Engineer: The starting design is a 64-residue minibinder against flavin reductase from Actinomycetes.

Target sequence: MASLDAPMIVVTASDGVRIAGCLVGFSGQSSIIPTRYVVYLSKINHTYRVARRSTHLMVHFLANDQLDLARHFGELTGDETAKFDGVRWKPGPDGSTPLLTECGTHMWGRIERRHHRDGDHGAFVLAPLSTRTARDFEPLRFHDVCNLDPGHPLHEK

Starting binder sequence: SKERELAKLDEELEEYQEKNRPELEKLFAEWFKNGEYTAEQLAKVKKVNAKVRKLVEAILEAEQ

This is the structural model for those sequences.
């Protein structure tokens, strides 16, 4: 299953006080009717703790020319506020969850369900409420991230 | 019991979200169309989300 060429996404969240965001490699559509999209957040990631207290998530599908943004959100850091320095963003539809304005392809989702699996990731099942797709969108794929610099790979998923 | 308390809170959350879903989805669609809210629209979104957040917080505390 790790050989599947999934789209790379950045998920942002807010609990009304804090904002957070991280690179996510595990996601996918889980139902057609009703439409559902699932994202998996690593339990050691600060974004996971913020998302547990959130009502909605913004899912940004990275374009193939946005590897630097993927690297930025994929680094393990202790300071979520610093992740948003140097990135263009605005408060999203809930007044707090960041919308990365560099990402023209994104989905605003209501959290319908939270699952804590036995494992290192939690699942967030989203009902898509609004979706935008950039013109001429070409997705950044998992293999694009994993193959760029073997000396400094992104830390685990 | 803790299990009964969690079930009650989950039901309250679901009921509140379902009650407010049509209005909230309409407001979000207008935000995506216009790129922003009026002050009145933003206040309404914040009010609904604040109550949802309170219920989520209560659930998280009951789980501890």
């Amino acid at each position: 299953m790790a050989s599947l060429d999934a789209p790379m996404i950045v998920v942002t969240a807010s609990d009304g006080v804090r904002i957070a965001g991280c690179l996510v490699g595990f996601s996918g559509q889980s139902s057609i009717i009703p439409t559902r999209y699932v994202v998996y957040l690593s339990k050691i990631n600060h974004t996971y703790r913020v998302a547990r207290r959130s009502t909605h998530l913004m899912v940004h599908f990275l374009a193939n020319d946005q590897l630097d943004l993927a690297r930025h959100f994929g680094e393990l850091t202790g300071d979520e506020t610093a992740k948003f320095d140097g990135v263009r963003w605005k408060p999203g539809p809930d007044g707090s969850t960041p919308l990365l304005t560099e990402c023209g392809t994104h989905m605003w989702g209501r959290i319908e369900r939270r699952h804590h699996r036995d494992g290192d990731h939690g699942a967030f099942v989203l009902a898509p409420l609004s979706t935008r797709t950039a013109r001429d969108f070409e997705p950044l794929r998992f293999h694009d991230v994993c193959n760029l610099d073997p000396g400094h790979p992104l830390h685990e998923k | 019991s803790k299990e009964r308390e969690l079930a009650k809170l989950d039901e309250e959350l679901e009921e509140y979200q379902e009650k407010n879903r049509p209005e909230l989805e309409k407001l979000f669609a207008e935000w995506f169309k216009n790129g922003e809210y009026t002050a009145e629209q933003l206040a309404k979104v914040k009010k609904v989300n604040a109550k949802v957040r309170k219920l989520v917080e209560a659930i998280l505390e009951a789980e501890q």

How does it sit?

Analyst: All structures and binding outcomes here are computed, not measured. The binder's first helix lays Phe28, Trp31 and Phe32 on the target's strands and loop around Pro93 and Trp108, while Glu25 forms a salt bridge with target Arg110. Tyr37, in the binder's connecting loop, also meets Pro93. The second helix runs past target Asp94, Thr55, Asp15 and Arg53. Each trial mutates the parent, the best design so far.

Engineer: What does p.Phe32Ala do?

Analyst: It is predicted to bind more weakly. Phe32 packs against target Pro93, Trp108, Ser130 and Arg132, with a backbone hydrogen bond to Arg132. Alanine leaves no reliable pose, probably because a methyl group cannot cover that surface.

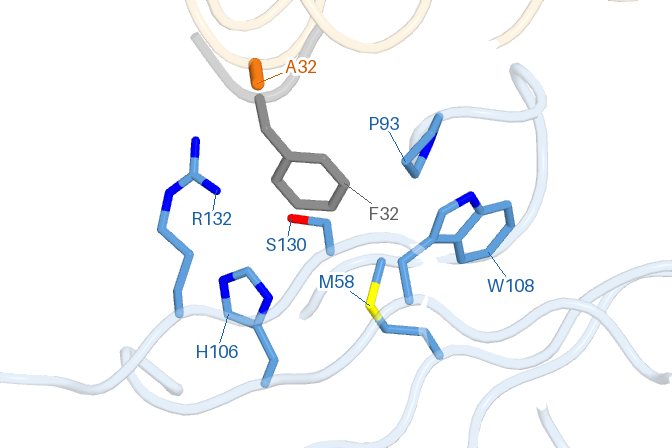
Position 32 in p.Phe32Ala near target Pro93, Trp108 and Arg132, with the old side chain gray, the new orange and target residues blue. Here and below, any dashes link polar atoms that lie close in one sampled model; the discussion ignores those that don't recur across predictions.

Engineer: And p.Glu18Met with p.Phe32Leu?

Analyst: That is a far poorer predicted binder, with no dependable placement. Binder Glu18 makes no lasting contact, so suspicion falls on losing the Phe32 ring, though this trial cannot separate the mutations.

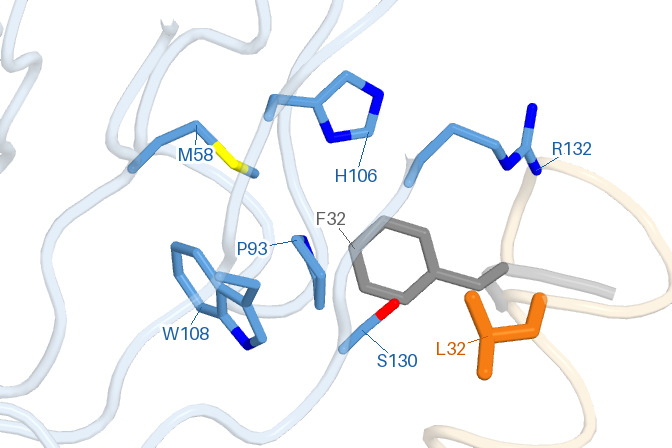
The p.Phe32Leu site beside target Pro93, Trp108 and Ser130.

Engineer: What about p.Phe32Ile with p.Tyr37Phe?

Analyst: Together they are predicted to impair binding severely, and the pose is uncertain. Isoleucine removes an aromatic face, while phenylalanine lacks the hydroxyl that Tyr37 likely uses to hydrogen-bond to the backbone of target Pro93. Either could matter.

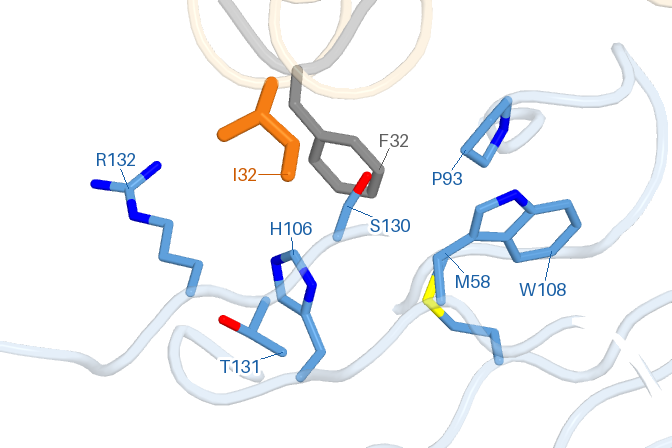
The p.Phe32Ile site with target Pro93, Trp108 and Arg132.

Engineer: How does p.Phe28Glu fare?

Analyst: Predicted binding is about unchanged, so the parent stays. Phe28 rests on target His56, Pro93, Trp108 and Leu129. Glutamate keeps only Pro93, and the bridge from Glu25 to target Arg110 disappears. The contacts don't explain this tolerance.

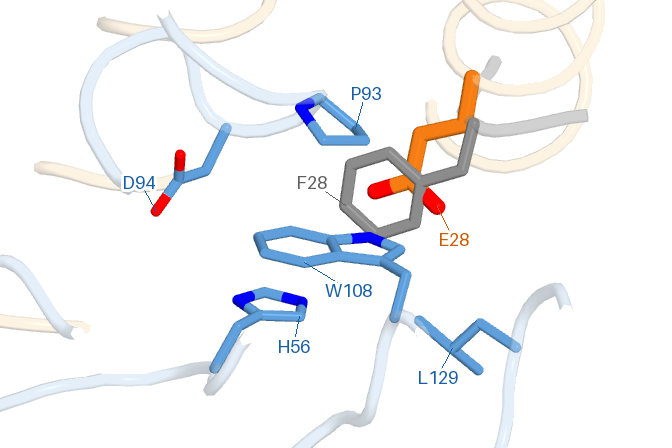
The p.Phe28Glu site among target His56, Pro93, Trp108 and Leu129.

Engineer: And p.Phe28Trp?

Analyst: It is predicted to bind more weakly. Tryptophan retains target Pro93 and Leu129 but loses His56 and Trp108, and the Glu25 bridge breaks again. New contacts from binder Lys46 and Asn49 to target Gly95 and Asp94 don't compensate. The larger ring may fit awkwardly.

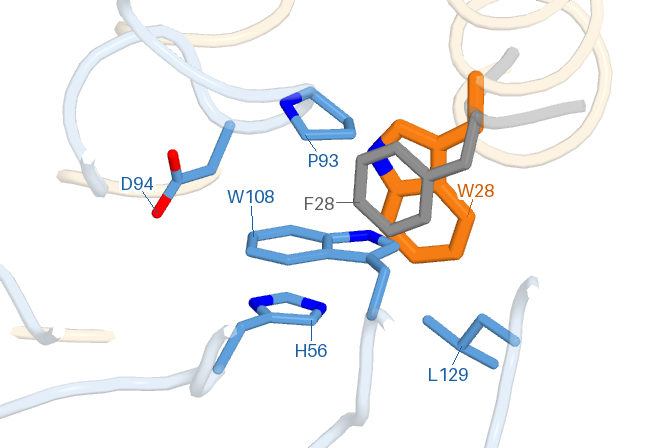
The p.Phe28Trp site with target His56, Pro93, Trp108 and Leu129.

Engineer: What happens with p.Leu24His?

Analyst: It makes a poorer predicted binder. Neither residue touches the target consistently, so contacts offer no explanation. A more polar side chain might disturb the binder's own packing.

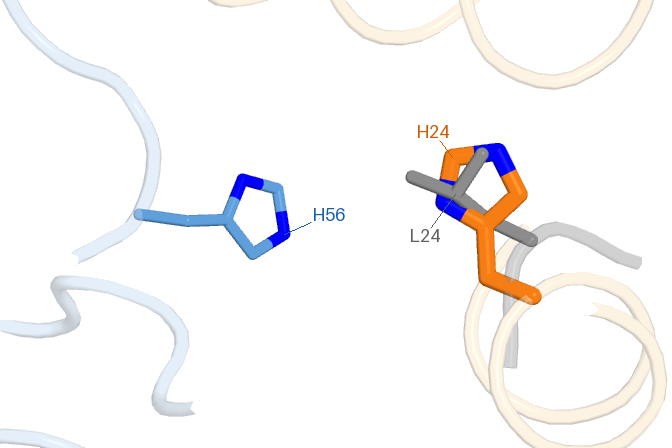
The p.Leu24His site near target His56.

Engineer: What about p.Phe32Glu?

Analyst: This mutation is predicted to impair binding, and no trustworthy pose emerges. A carboxylate is presumably a poor replacement for a ring lying against target Pro93 and Trp108, even with Arg132 nearby.

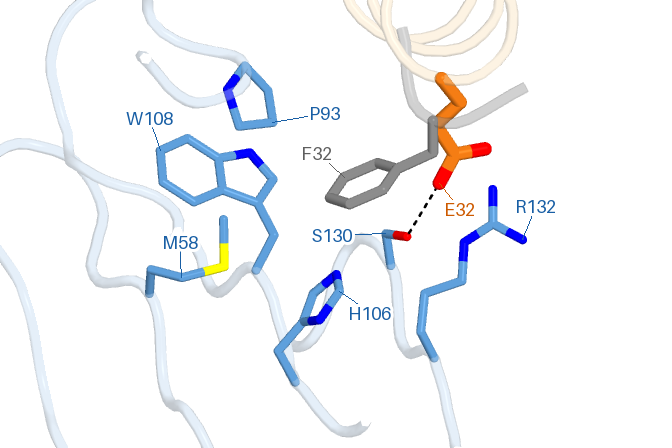
The p.Phe32Glu site beside target Pro93, Trp108 and Arg132.

Engineer: And p.Phe32Leu alone?

Analyst: It is predicted to bind much more weakly, again without a settled pose. Leucine is therefore enough to account for the earlier setback with p.Glu18Met. The patch by target Trp108 seems to need a flat aromatic shape as well as hydrophobicity.

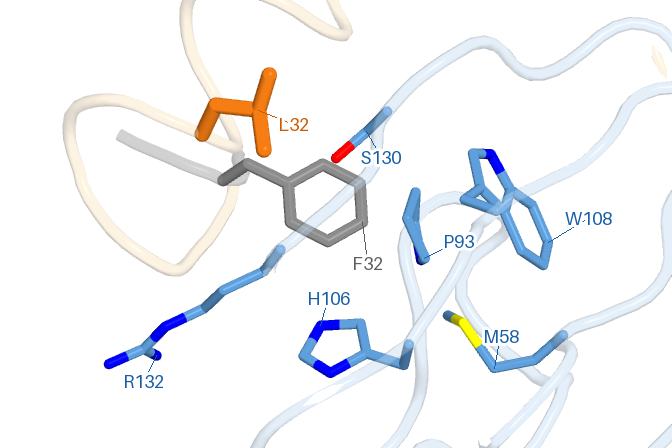
The p.Phe32Leu site near target Pro93, Trp108 and Ser130.

Engineer: What does p.Tyr37Pro do?

Analyst: The result is a far poorer predicted binder that cannot be placed reliably. Proline can supply neither tyrosine's ring packing nor its hydrogen bond to target Pro93, and may also distort the binder's loop.

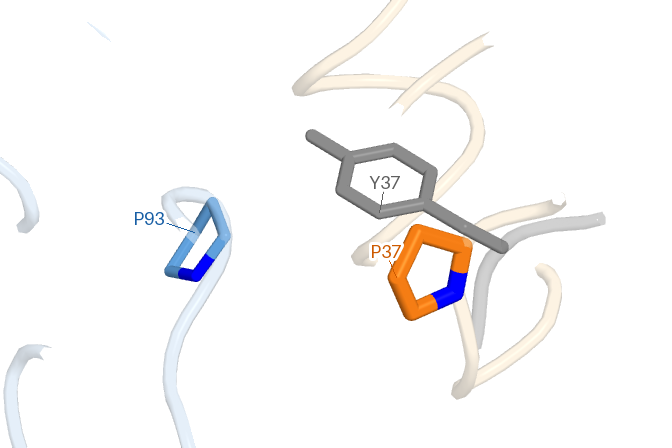
The p.Tyr37Pro site beside target Pro93.

Engineer: How about p.Glu57Ser?

Analyst: It is predicted to bind more tightly and becomes the parent. On the second helix, glutamate's salt bridge with target Arg53 gives way to a hydrogen bond from serine. An exposed salt bridge may be worth little, since water competes for both charges.

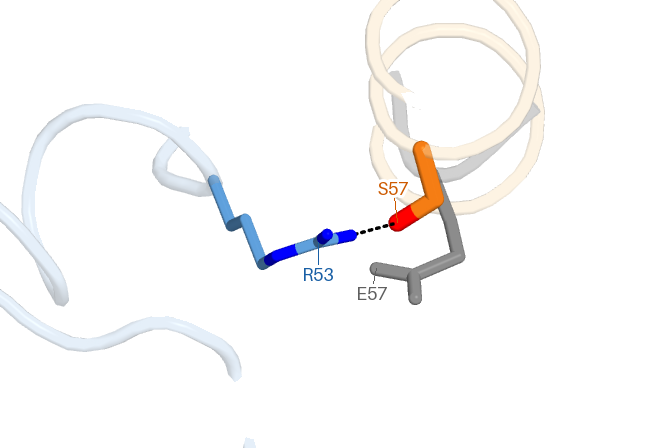
The p.Glu57Ser site next to target Arg53.

Engineer: And p.Val52Ala?

Analyst: This is predicted to improve binding, so it is carried forward too. Valine presses on target Thr55, whereas alanine only grazes it, and binder Val56 gains contact with target Arg114. The smaller residue may let the helix settle more comfortably.

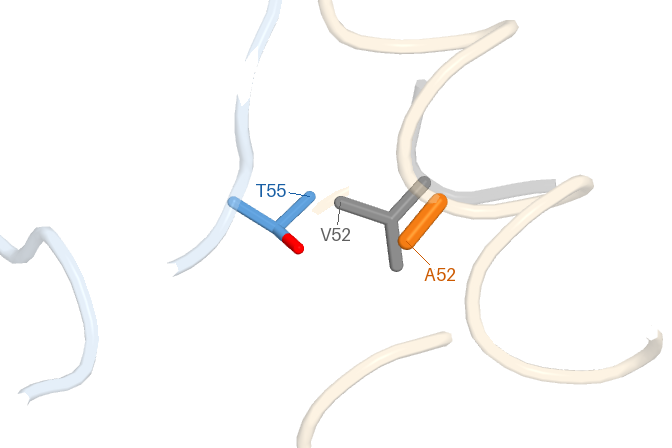
The p.Val52Ala site facing target Thr55.

Engineer: What about p.Tyr37Arg with p.Arg53His?

Analyst: The pair is predicted to bind more weakly. Arg37 still lies on target Pro93 but hydrogen-bonds to the Gly92 backbone instead. In this parent, binder Arg53 packs on target Asp15 and Gly16, forms a salt bridge with Asp94 and hydrogen-bonds to Ser96; histidine keeps only Gly16.

The binder shifts, bringing its Asp10, Leu13 and Gln17 onto target Arg53, but Trp31 loses target Lys90, and Phe32 loses Pro93 and Arg132. Neither mutation can be blamed separately.

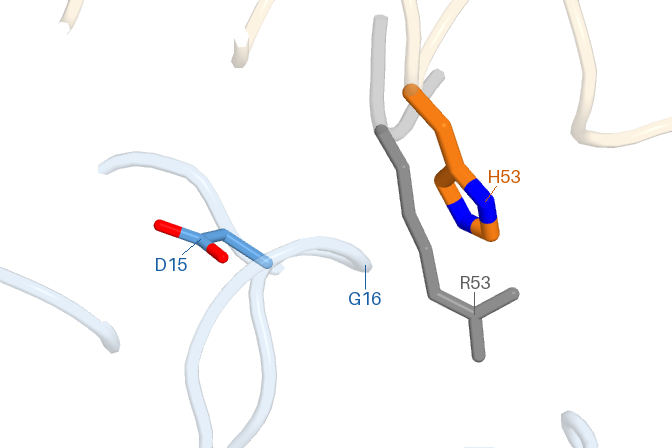
The p.Arg53His site near target Asp15 and Gly16, with the old binder laid onto the new pose.

Engineer: And p.Leu42Met with p.Ser57Arg?

Analyst: That gives a better predicted binder and the new parent. Leu42 only brushes target Gly95, while the longer, flexible methionine packs on Pro91 and Gly95. Position 57 trades its hydrogen bond to target Arg53 for packing on Val17, plausibly through arginine's aliphatic stem.

The pose moves, and target Arg53 gains a salt bridge with binder Asp10, packing from Leu13 and a backbone hydrogen bond from Gln17. Binder Phe32, Lys46 and Arg53 lose target Arg132, Gly95 and Asp15, respectively. The credit belongs to the pair.

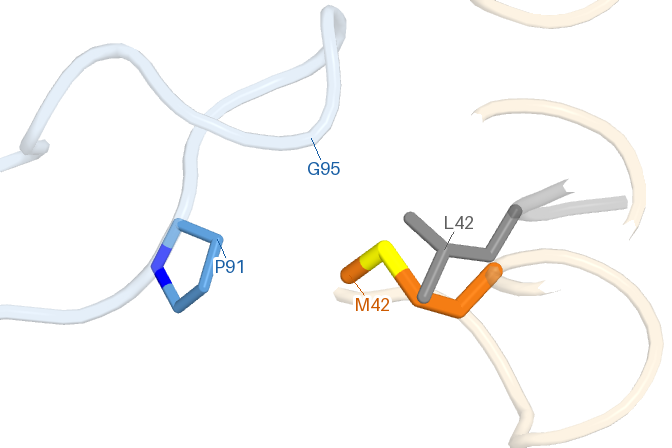
The p.Leu42Met site against target Pro91 and Gly95.

Engineer: What does p.Arg53Gln do?

Analyst: It is predicted to impair binding greatly. Binder Arg53 lies on target Gly16, whereas glutamine meets Asp15. The binder shifts, restoring the Phe32 and Lys46 contacts but pulling Asp10, Leu13 and Gln17 off target Arg53. Arginine's length or charge may support the parent's placement.

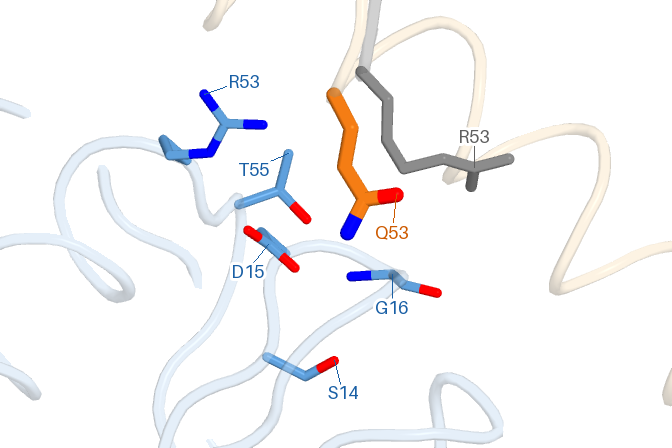
The p.Arg53Gln site near target Asp15 and Gly16, with the old binder overlaid on the new pose.

Engineer: How does p.Phe28Asp fare?

Analyst: It is predicted to bind far more weakly. Phenylalanine now covers target His56, Pro93, Asp94, Trp108 and Leu129; aspartate scarcely reaches Pro93, Trp108 and Leu129. The pose changes and the first helix releases target Arg53. Since glutamate is tolerated in the starting design, charge alone is an unlikely explanation. Aspartate's shortness, its weak helix preference or the different parent may matter.

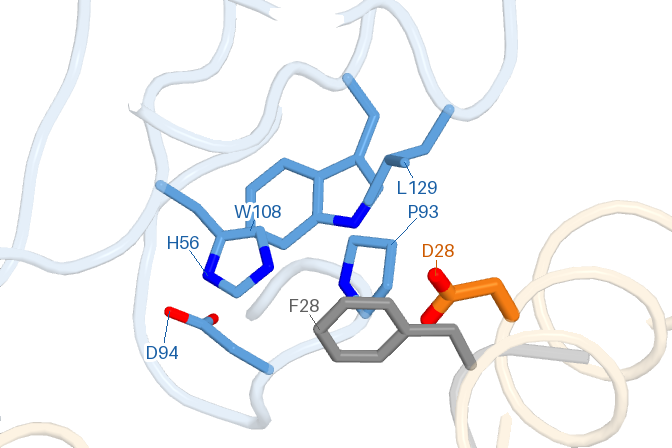
The p.Phe28Asp site among target His56, Pro93, Asp94 and Trp108.

Engineer: And p.Leu24Glu?

Analyst: It yields a much poorer predicted binder. Leucine lightly touches target His56 and Asp94, and glutamate only His56, yet the binder moves and its first helix again loses target Arg53. Together with the histidine result, this suggests that polar residues suit position 24 poorly.

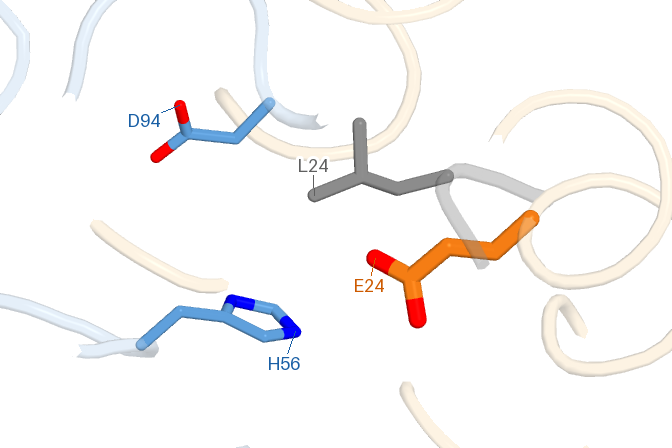
The p.Leu24Glu site near target His56 and Asp94.

Engineer: What about p.Val45Ile with p.Arg57His?

Analyst: They are predicted to impair binding sharply. Isoleucine sits on target Asp94 as valine does, while position 57 moves from target Val17 to Arg53. Binder Leu13 loses target Arg53, Met42 loses Pro91, and Trp31 loses its hydrogen bond to the Pro91 backbone. Extra bulk at 45 or shorter reach at 57 could be responsible.

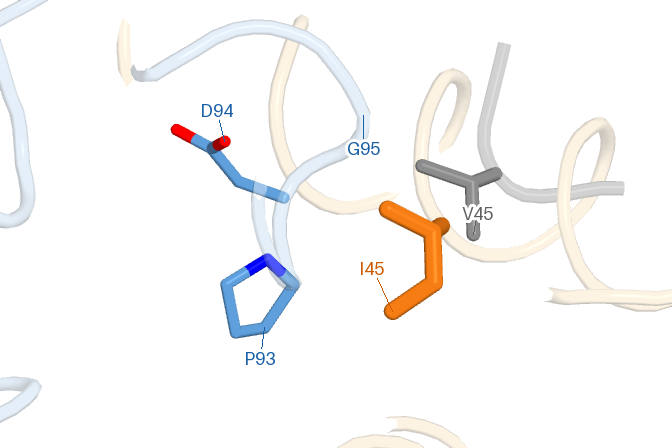
The p.Val45Ile site beside target Pro93, Asp94 and Gly95.

Engineer: And p.Leu24Val with p.Leu60Ile?

Analyst: Predicted binding is much the same, and the parent is retained. Valine gives up leucine's faint contacts, while Ile60 packs on target Val17 and Arg18 as leucine does. Binder Asn49 loses its hydrogen bond to the target's Asp94 backbone, but Lys46 gains one to Gly95 and binder Arg53 reaches Val17. Both swaps preserve hydrophobic character, which may explain the tolerance.

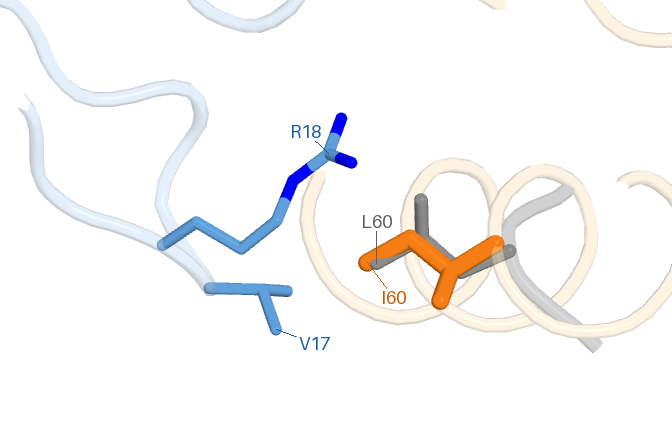
The p.Leu60Ile site against target Val17 and Arg18.

Engineer: Which design is best overall?

Analyst: The one carrying p.Leu42Met, p.Val52Ala and p.Glu57Arg, the last reached by way of serine. It is predicted to bind far more tightly than the starting design, with a confidently modelled interface.

Final binder sequence: SKERELAKLDEELEEYQEKNRPELEKLFAEWFKNGEYTAEQMAKVKKVNAKARKLVRAILEAEQ

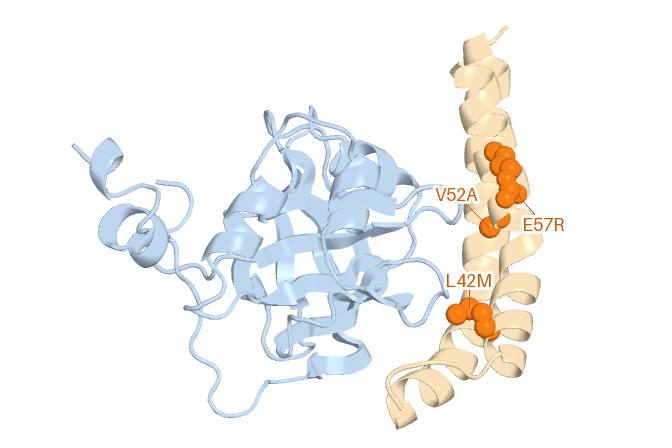
The whole final complex, with the target pale blue, the binder pale orange and side chains that differ from the start as orange spheres.

Engineer: So what does this target want from a binder?

Analyst: The predictions favor aromatic residues around target Pro93 and Trp108, especially binder Phe32 and Tyr37. Trp31 and Phe28 share that surface, although Trp31 is untested and position 28 tolerates glutamate in the starting design. They also favor a nonpolar residue at 24, a small one at 52, arginine at 53, and Met42 with Arg57, reaching target Pro91 and Val17. In the best pose, binder Asp10, Leu13, Gln17, Ile59 and Glu63 gather around target Arg53.

They disfavor nonaromatic residues at 32, proline at 37, tryptophan or aspartate at 28, histidine or glutamate at 24, glutamine at 53, and Ile45 combined with His57.